Side-chain substitutions in a minibinder against a DUF3224 protein

The target is a DUF3224 domain-containing protein from Micromonosporaceae: MTERATGTFTTAFEPLTSDDETIGRMRVRKTISGDLTGSGVAEMMSVGTAVEGSAGYVAIDRITGTLGGRQGSFVLQHFGLMARGQGTLTVSVVPDSGTGELTGLTGFFDIVNENGVHTYTFDYELS

The starting binder has 85 residues: DVEEVEREAVDLSREYGGPSSGRPIERARRLVEALRKLPNPEPYVELFRELLRVVRRMDASDEEKFKLLANVIEFLAIVVYFFYR

The predicted pose of the binder on its target:
């Protein structure tokens, strides 16, 4: 049975250096509110290109908190590609990354920035 | 505002990069051009300003700050590309 969590989060950013200057690195700390409440720490890698609107990023994002009254942690993986302004983004739970009451968690995360506010919709299942 | 944060990004690029500053300046101008097209760019302008402040205040060499500045500009472009709706 698929459940849905919604809410918002705020972010704090730490730019990081890398040996390959063409690869961007950012640590992102999240404070998450709503049906999922807690914190997150993500490590992001990205590249832009010479072509406007073509870029890619990946991230690993560990979330700790309470989801629908269940306490634990889990990991999200981000995979984003943009080709000349047309793009896709998948944010999904890493299989078997759930701990505590979130053991067996699967799902997909959707993130939208709406008027400067990061909102999320998390469609998930526990097995 | 957009013009103020663009000027700060250009000034920091010149300070940290010297003769190498052209690429991040061009990227910053492209980012600002994209921001002007948004119906509500102000939250992204404030994020850009905050990130420039983080880079400026870091205890790091000009060379390291130049690389971080380039990363900040590219990160903002990615946020705009993937998350704005």
């Amino acid at each position: 049975m698929t459940e849905r969590a919604t809410g918002t989060f705020t972010t704090a950013f730490e730019p990081l250096t890398s040996d390959d200057e063409t690869i961007g690195r950012m640590r992102v700390r999240k404070t998450i509110s709503g049906d999922l409440t807690g914190s997150g720490v993500a490590e992001m890698m990205s590249v832009g290109t010479a072509v406007e609107g073509s870029a890619g990023y990946v991230a690993i994002d560990r979330i700790t908190g309470t989801l629908g009254g269940r306490q634990g942690s889990f990991v999200l993986q981000h995979f984003g590609l943009m080709a000349r302004g047309q793009g896709t983004l998948t944010v999904s739970v890493v299989p078997d990354s759930g701990t505590g009451e979130l053991t067996g968690l699967t799902g997909f995360f959707d993130i939208v920035n709406e008027n400067g506010v990061h909102t999320y919709t998390f469609d998930y299942e526990l097995s | 505002d957009v013009e103020e944060v663009e000027r700060e990004a250009v000034d920091l690029s010149r300070e940290y990069g010297g003769p190498s500053s052209g690429r991040p300046i061009e990227r910053a101008r492209r980012l600002v051009e994209a921001l002007r097209k948004l119906p509500n760019p102000e939250p992204y302008v404030e994020l850009f300003r905050e990130l420039l402040r983080v880079v400026r205040r870091m205890d790091a060499s000009d060379e390291e700050k130049f690389k971080l500045l380039a990363n900040v500009i590219e990160f903002l472009a990615i946020v705009v590309y993937f998350f704005y709706r």

The binder's fourth helix lies across the target's strands, with Phe75 against target Phe13, Met26 and Met44. Its third helix meets target Phe13 and Pro15, and its tail reaches target Tyr57. All structures and outcomes here are computed, and none was measured. Each mutant is built on and compared with the template, the best design so far.

1. Would skipping isoleucine in place of Glu74 mean missing a better binder? Prediction: No, it binds about the same. In the fourth helix, Glu74 hydrogen-bonds to the backbone of target Gly48. Isoleucine instead rests against target Ser46 and Val47, apparently an even exchange of polar bonding for nonpolar contact.

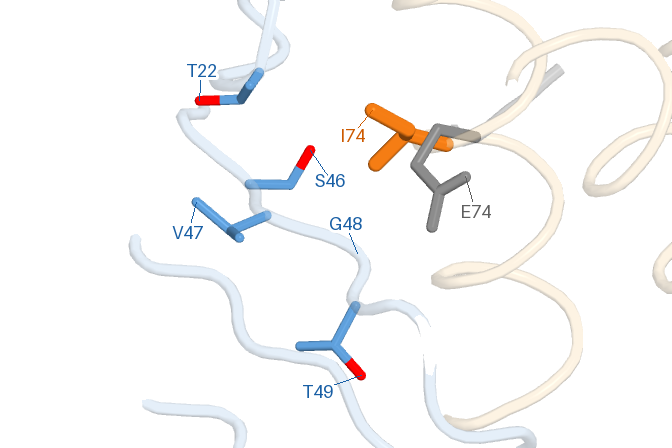
Isoleucine in place of Glu74 near target Ser46, Val47 and Gly48, with the old side chain gray, the new one orange and target residues blue. Each close-up shows one of several predicted models, with close polar atoms joined by dashes; some don't hold up in repeat predictions, and the text doesn't count them.

2. What is expected from leucine in place of Phe82, asparagine in place of Phe83 and alanine in place of Tyr84? Prediction: Binding comparable to the template's. In the tail, Leu82 still meets target Tyr57 and Met82. Asn83 gives up nonpolar contacts but bonds to the backbone of target Asn113, and Tyr84 had little contact to lose. New contacts elsewhere may compensate.

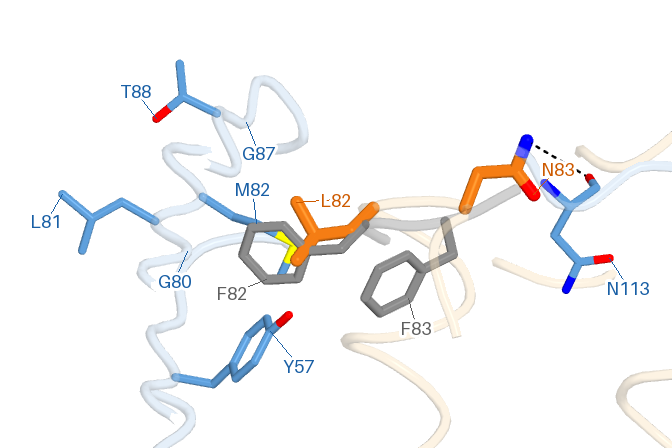
Leucine in place of Phe82 and asparagine in place of Phe83, near target Tyr57, Met82 and Asn113.

3. With leucine in place of Glu74, does the binder hold on as well as before? Prediction: Yes, and even better. The hydrogen bond goes, but leucine lies along target Ser46, Val47 and Gly48. Since isoleucine brought no gain, shape probably matters as well as nonpolar character. Leu74 joins the template.

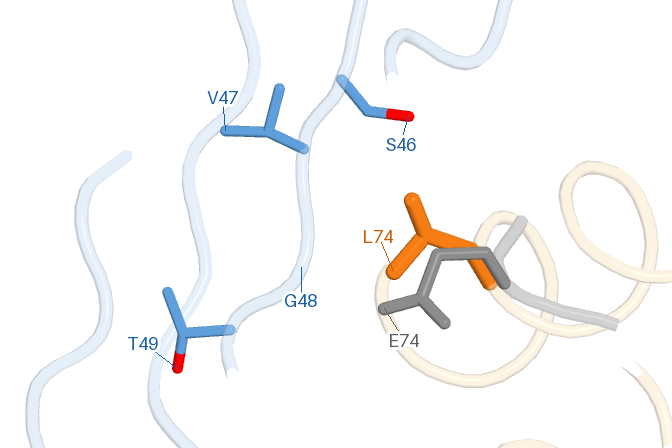
Leucine in place of Glu74, beside target Ser46, Val47 and Gly48.

4. Is affinity gained or lost with threonine in place of Lys67, asparagine in place of Val72 and valine in place of Ile78? Prediction: A large loss, with no reliable placement on the target. In the template's fourth helix, Lys67 only grazes target Glu21, Val72 touches target Pro15, and Ile78 covers target Met44, Ser46 and Tyr57. Weakened nonpolar packing is a plausible cause, though no single substitution can be blamed.

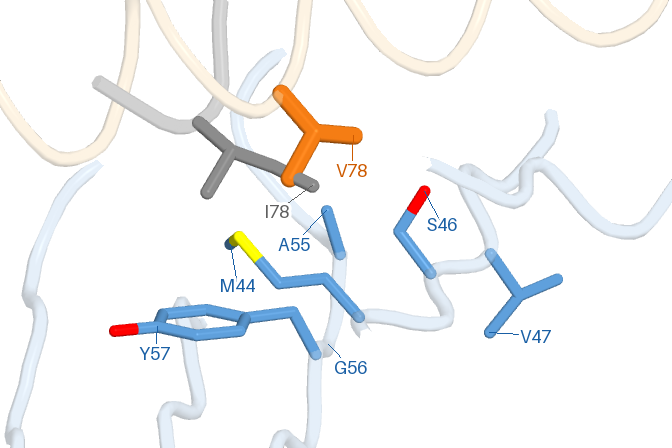
Valine in place of Ile78, near target Met44, Ser46 and Tyr57.

5. Would serine in place of Asn71 compromise the binder's hold? Prediction: Unlikely; the hold should tighten. In this template, Asn71 simply rests against target Gly24. Serine keeps that contact and hydrogen-bonds to the backbone of target Leu16 and Arg25, suggesting that a short hydroxyl side chain suits this close approach. Ser71 is carried forward.

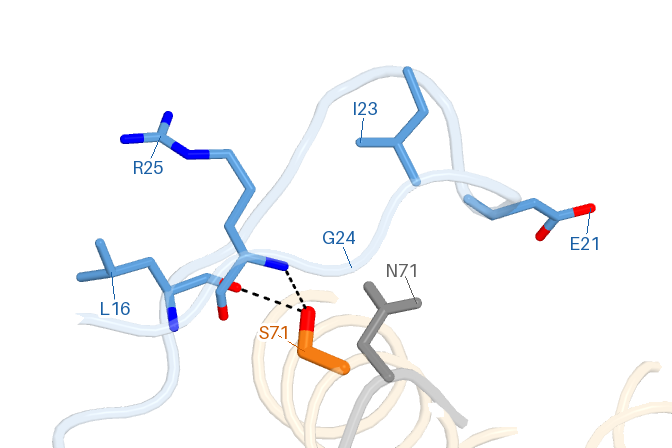
Serine in place of Asn71, near target Leu16, Gly24 and Arg25.

6. Would passing over phenylalanine in place of Ser71, threonine in place of Tyr81 and tryptophan in place of Arg85 cost us a better binder? Prediction: No, binding declines sharply. Phe71 touches target Gly24, Arg25 and Met26 but cannot make serine's hydrogen bonds. Thr81 loses the bond to the backbone of target Gly53, and Trp85 the salt bridge to target Asp110. The binder also shifts, and the individual effects cannot be separated.

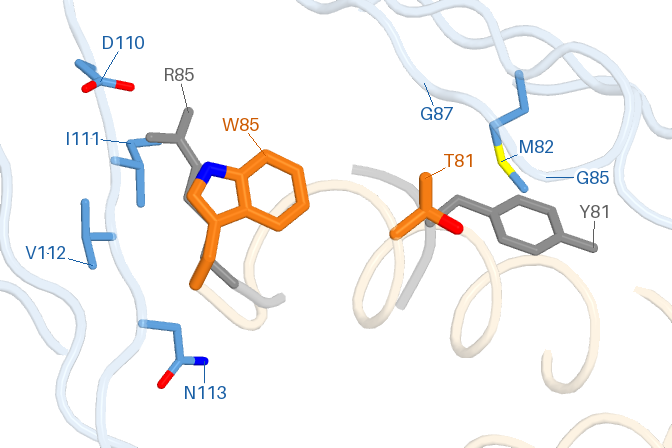
Tryptophan in place of Arg85 and threonine in place of Tyr81, near target Met82, Asp110 and Asn113.

7. How should phenylalanine in place of Ile78 compare with the template? Prediction: Binding is greatly impaired. The ring keeps isoleucine's partners and adds target Ala55 and Gly56, but binder Tyr81 loses its bond to target Gly53 and binder Tyr44 leaves target Asn113. The extra bulk may disturb the surrounding fit.

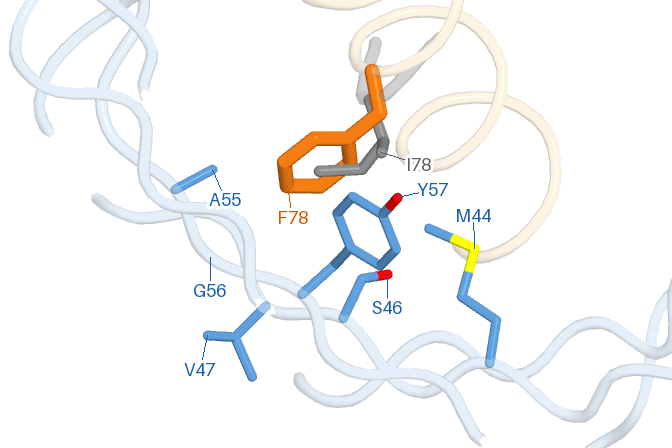
Phenylalanine in place of Ile78, near target Met44, Ala55, Gly56 and Tyr57.

8. Does the binder hold on as well with methionine in place of Arg85? Prediction: Yes, just as well. The last residue loses its salt bridge to target Asp110 and its contact with target Val112, and methionine finds no lasting partner. A charge pair at the chain's end may contribute little.

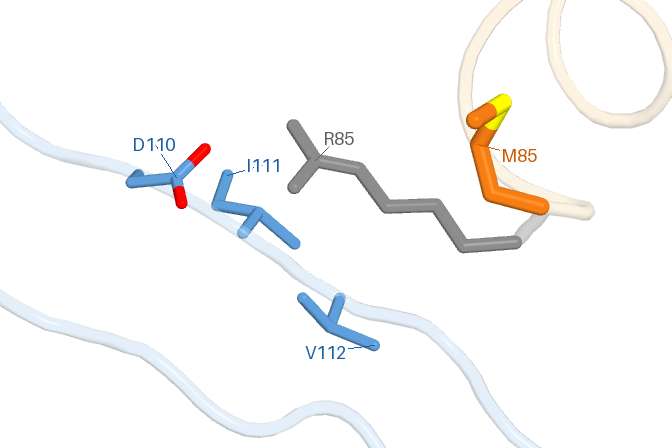
Methionine in place of Arg85, near target Asp110 and Val112.

9. Does isoleucine in place of Leu51 raise or lower affinity? Prediction: It lowers affinity greatly. This third-helix leucine rests on target Phe13, and isoleucine touches both that residue and target Pro15. However, binder Arg30 and Asn40 lose hydrogen bonds to target Ala50 and Asn115. Branching nearer the backbone may unsettle the helix, but the local contacts do not explain so large a loss.

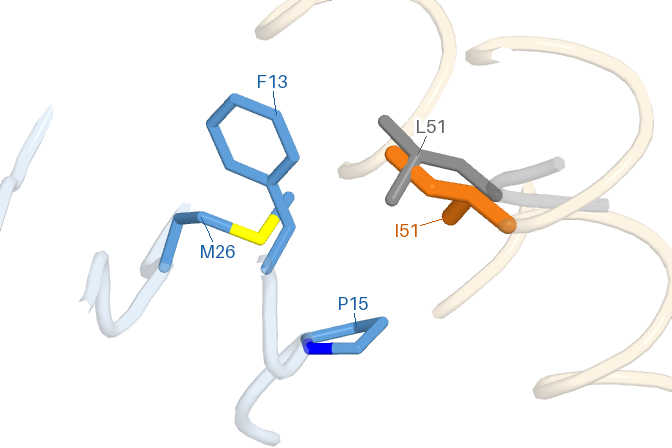
Isoleucine in place of Leu51, near target Phe13, Pro15 and Met26.

10. Would alanine in place of Val72, isoleucine in place of Leu74 and tyrosine in place of Phe83 weaken the hold? Prediction: Unlikely; it probably stays the same. Ala72 loses target Pro15, while Ile74 sits more firmly against target Thr22, Gly24, Ser46 and Val47 than leucine does in this template. Tyr83 keeps phenylalanine's contacts and adds a hydrogen bond to target Tyr57. Gains and losses may cancel.

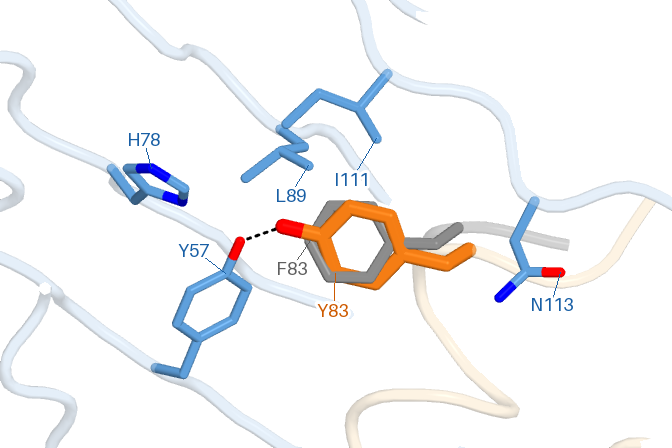
Tyrosine in place of Phe83, near target Tyr57, Leu89 and Ile111.

11. Would leaving out glutamate in place of Arg57 mean overlooking a better binder? Prediction: No, binding is about equal. Neither side chain at this third-helix position stays in touch with the target, which probably explains why reversing the charge matters so little.

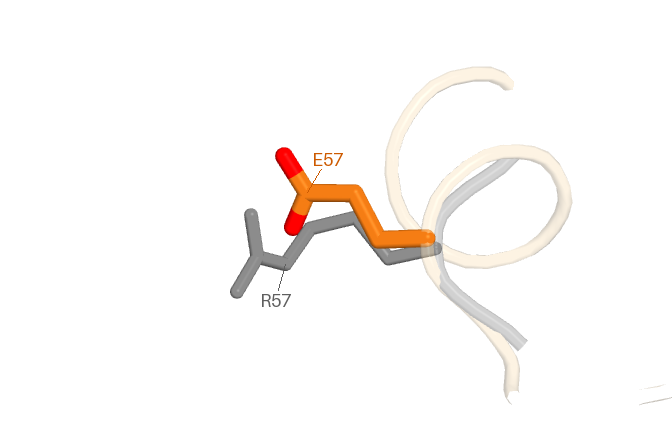
Glutamate in place of Arg57, with no target residue near enough to draw.

12. What outcome is expected for threonine in place of Asn40, phenylalanine in place of Leu47 and valine in place of Phe75? Prediction: Severely impaired binding, with no trustworthy bound arrangement. In the template, the loop residue Asn40 bonds to target Asn115, Leu47 meets target Phe13, and Phe75 covers target Phe13, Met26 and Met44. Reshaping the packing around that phenylalanine of the target could be responsible, but the substitutions are not tested separately.

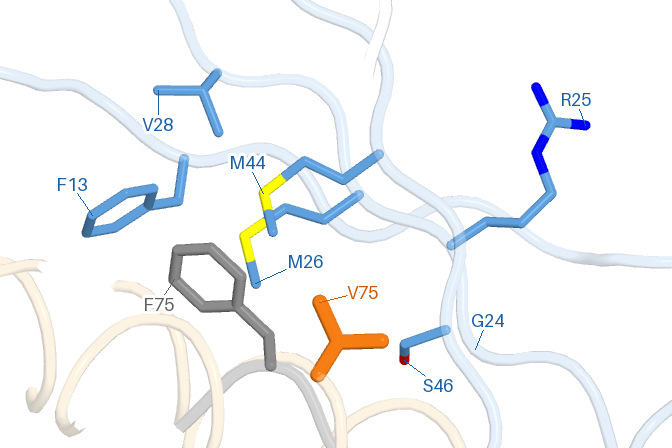
Valine in place of Phe75, near target Phe13, Met26 and Met44.

13. Is the hold as good with glutamine in place of Tyr81, glycine in place of Phe82 and isoleucine in place of Phe83? Prediction: Yes, and better still. Gln81 touches target Gly53 without tyrosine's hydrogen bond. Ile83 leaves target Leu89 and Ile111 and takes over Phe82's site on target Tyr57, Gly80, Leu81 and Met82, perhaps helped by glycine's flexibility. Binder Arg23 and Lys67 gain salt bridges to target Glu21 and Asp19, respectively. The credit belongs to the set, and all three substitutions enter the template.

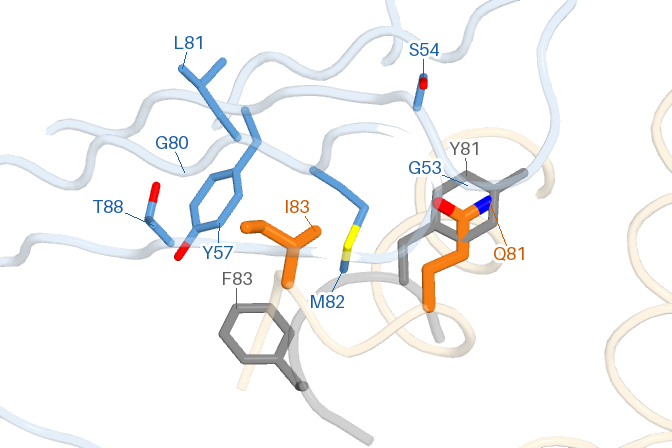
Isoleucine in place of Phe83 and glutamine in place of Tyr81 near target Gly53, Tyr57 and Met82, with the old binder laid onto the new pose.

14. Is affinity likely to rise or fall with glutamine in place of Val54? Prediction: Neither; it probably holds. The third helix trades valine's contact with target Pro15 for a hydrogen bond to the backbone of target Phe13, seemingly of similar worth.

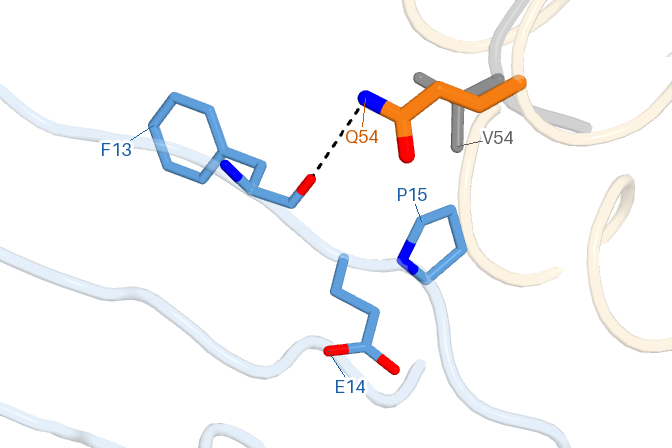
Glutamine in place of Val54, near target Phe13 and Pro15.

15. Would lysine in place of Arg56 loosen the hold? Prediction: Unlikely; little should change. The third helix keeps its positive charge here, and neither residue engages the target. Binder Ile78 loses contact with target Met44, without evident cost.

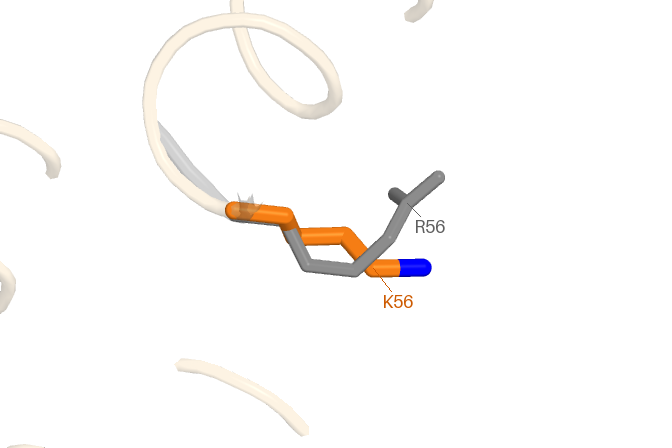
Lysine in place of Arg56, with no target residue within drawing range.

16. Would setting aside asparagine in place of Met58 forfeit a better binder? Prediction: No, it binds much as before. This loop methionine only brushes target Glu14 and Pro15, so asparagine, which makes no persistent contact, probably has little to lose.

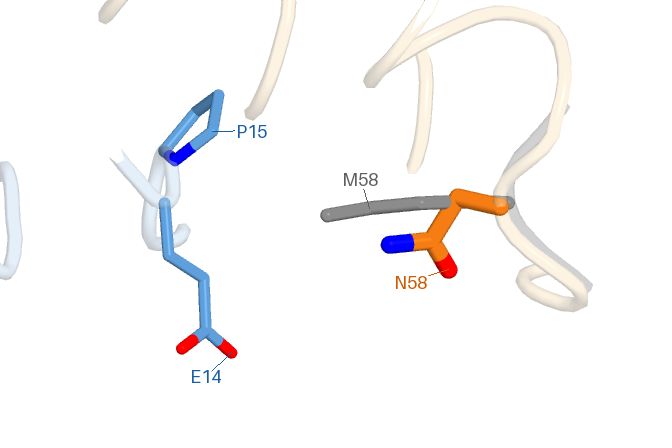
Asparagine in place of Met58, near target Glu14 and Pro15.

17. How is tyrosine in place of Ile83 expected to fare against the template? Prediction: Binding is impaired. Tyrosine keeps isoleucine's partners and bonds to the backbone of target Leu81, but binder Ile78 loses target Tyr57 and binder Arg85 loses target Leu89. The ring, tolerated in mutant 10, may crowd its neighbours in the site this position now occupies.

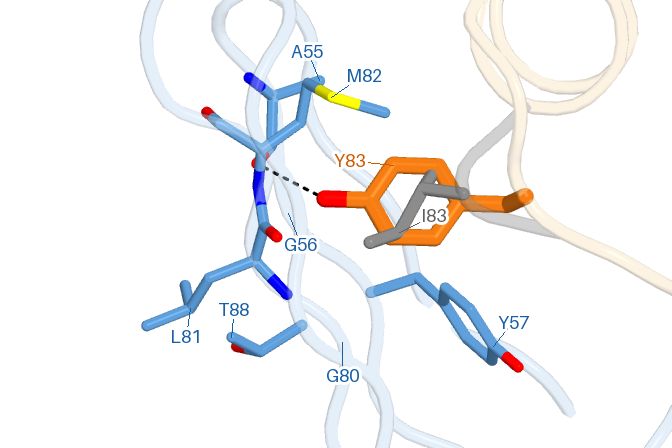
Tyrosine in place of Ile83, near target Tyr57, Leu81 and Met82.

The best design is mutant 13, carrying Ser71, Leu74, Gln81, Gly82 and Ile83. It has a confidently modelled interface and is predicted to bind far better than the starting design.

Its sequence is: DVEEVEREAVDLSREYGGPSSGRPIERARRLVEALRKLPNPEPYVELFRELLRVVRRMDASDEEKFKLLASVILFLAIVVQGIYR

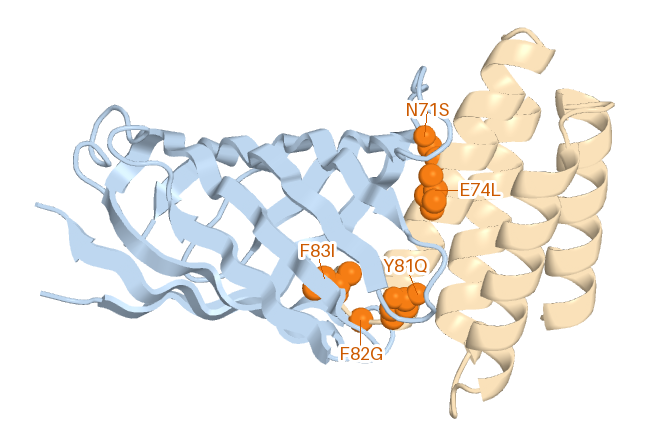
The final complex, with the target pale blue, the binder pale orange and side chains that differ from the start as orange spheres.

For this target, the predictions favor a closely fitted nonpolar face. Binder Leu47 and Phe75 cover target Phe13, Leu68 and Val72 meet target Pro15, and Ile78 sits on target Met44, Ser46 and Tyr57. Binder position 71 favors a small hydroxyl that reaches the target's backbone, and position 74 favors leucine over glutamate. In the tail, Ile83 suits target Tyr57 through its neighbouring Gly80 to Met82 strand when accompanied by binder Gln81 and Gly82. Binder positions 54, 56, 57, 58 and 85 tolerate the substitutions tried.

The predictions argue against isoleucine at binder position 51, phenylalanine at 78 and tyrosine at 83 in the rearranged tail, although each adds local contacts. Shrinking Phe75 or Ile78 also looks risky, though that evidence comes only from combined substitutions.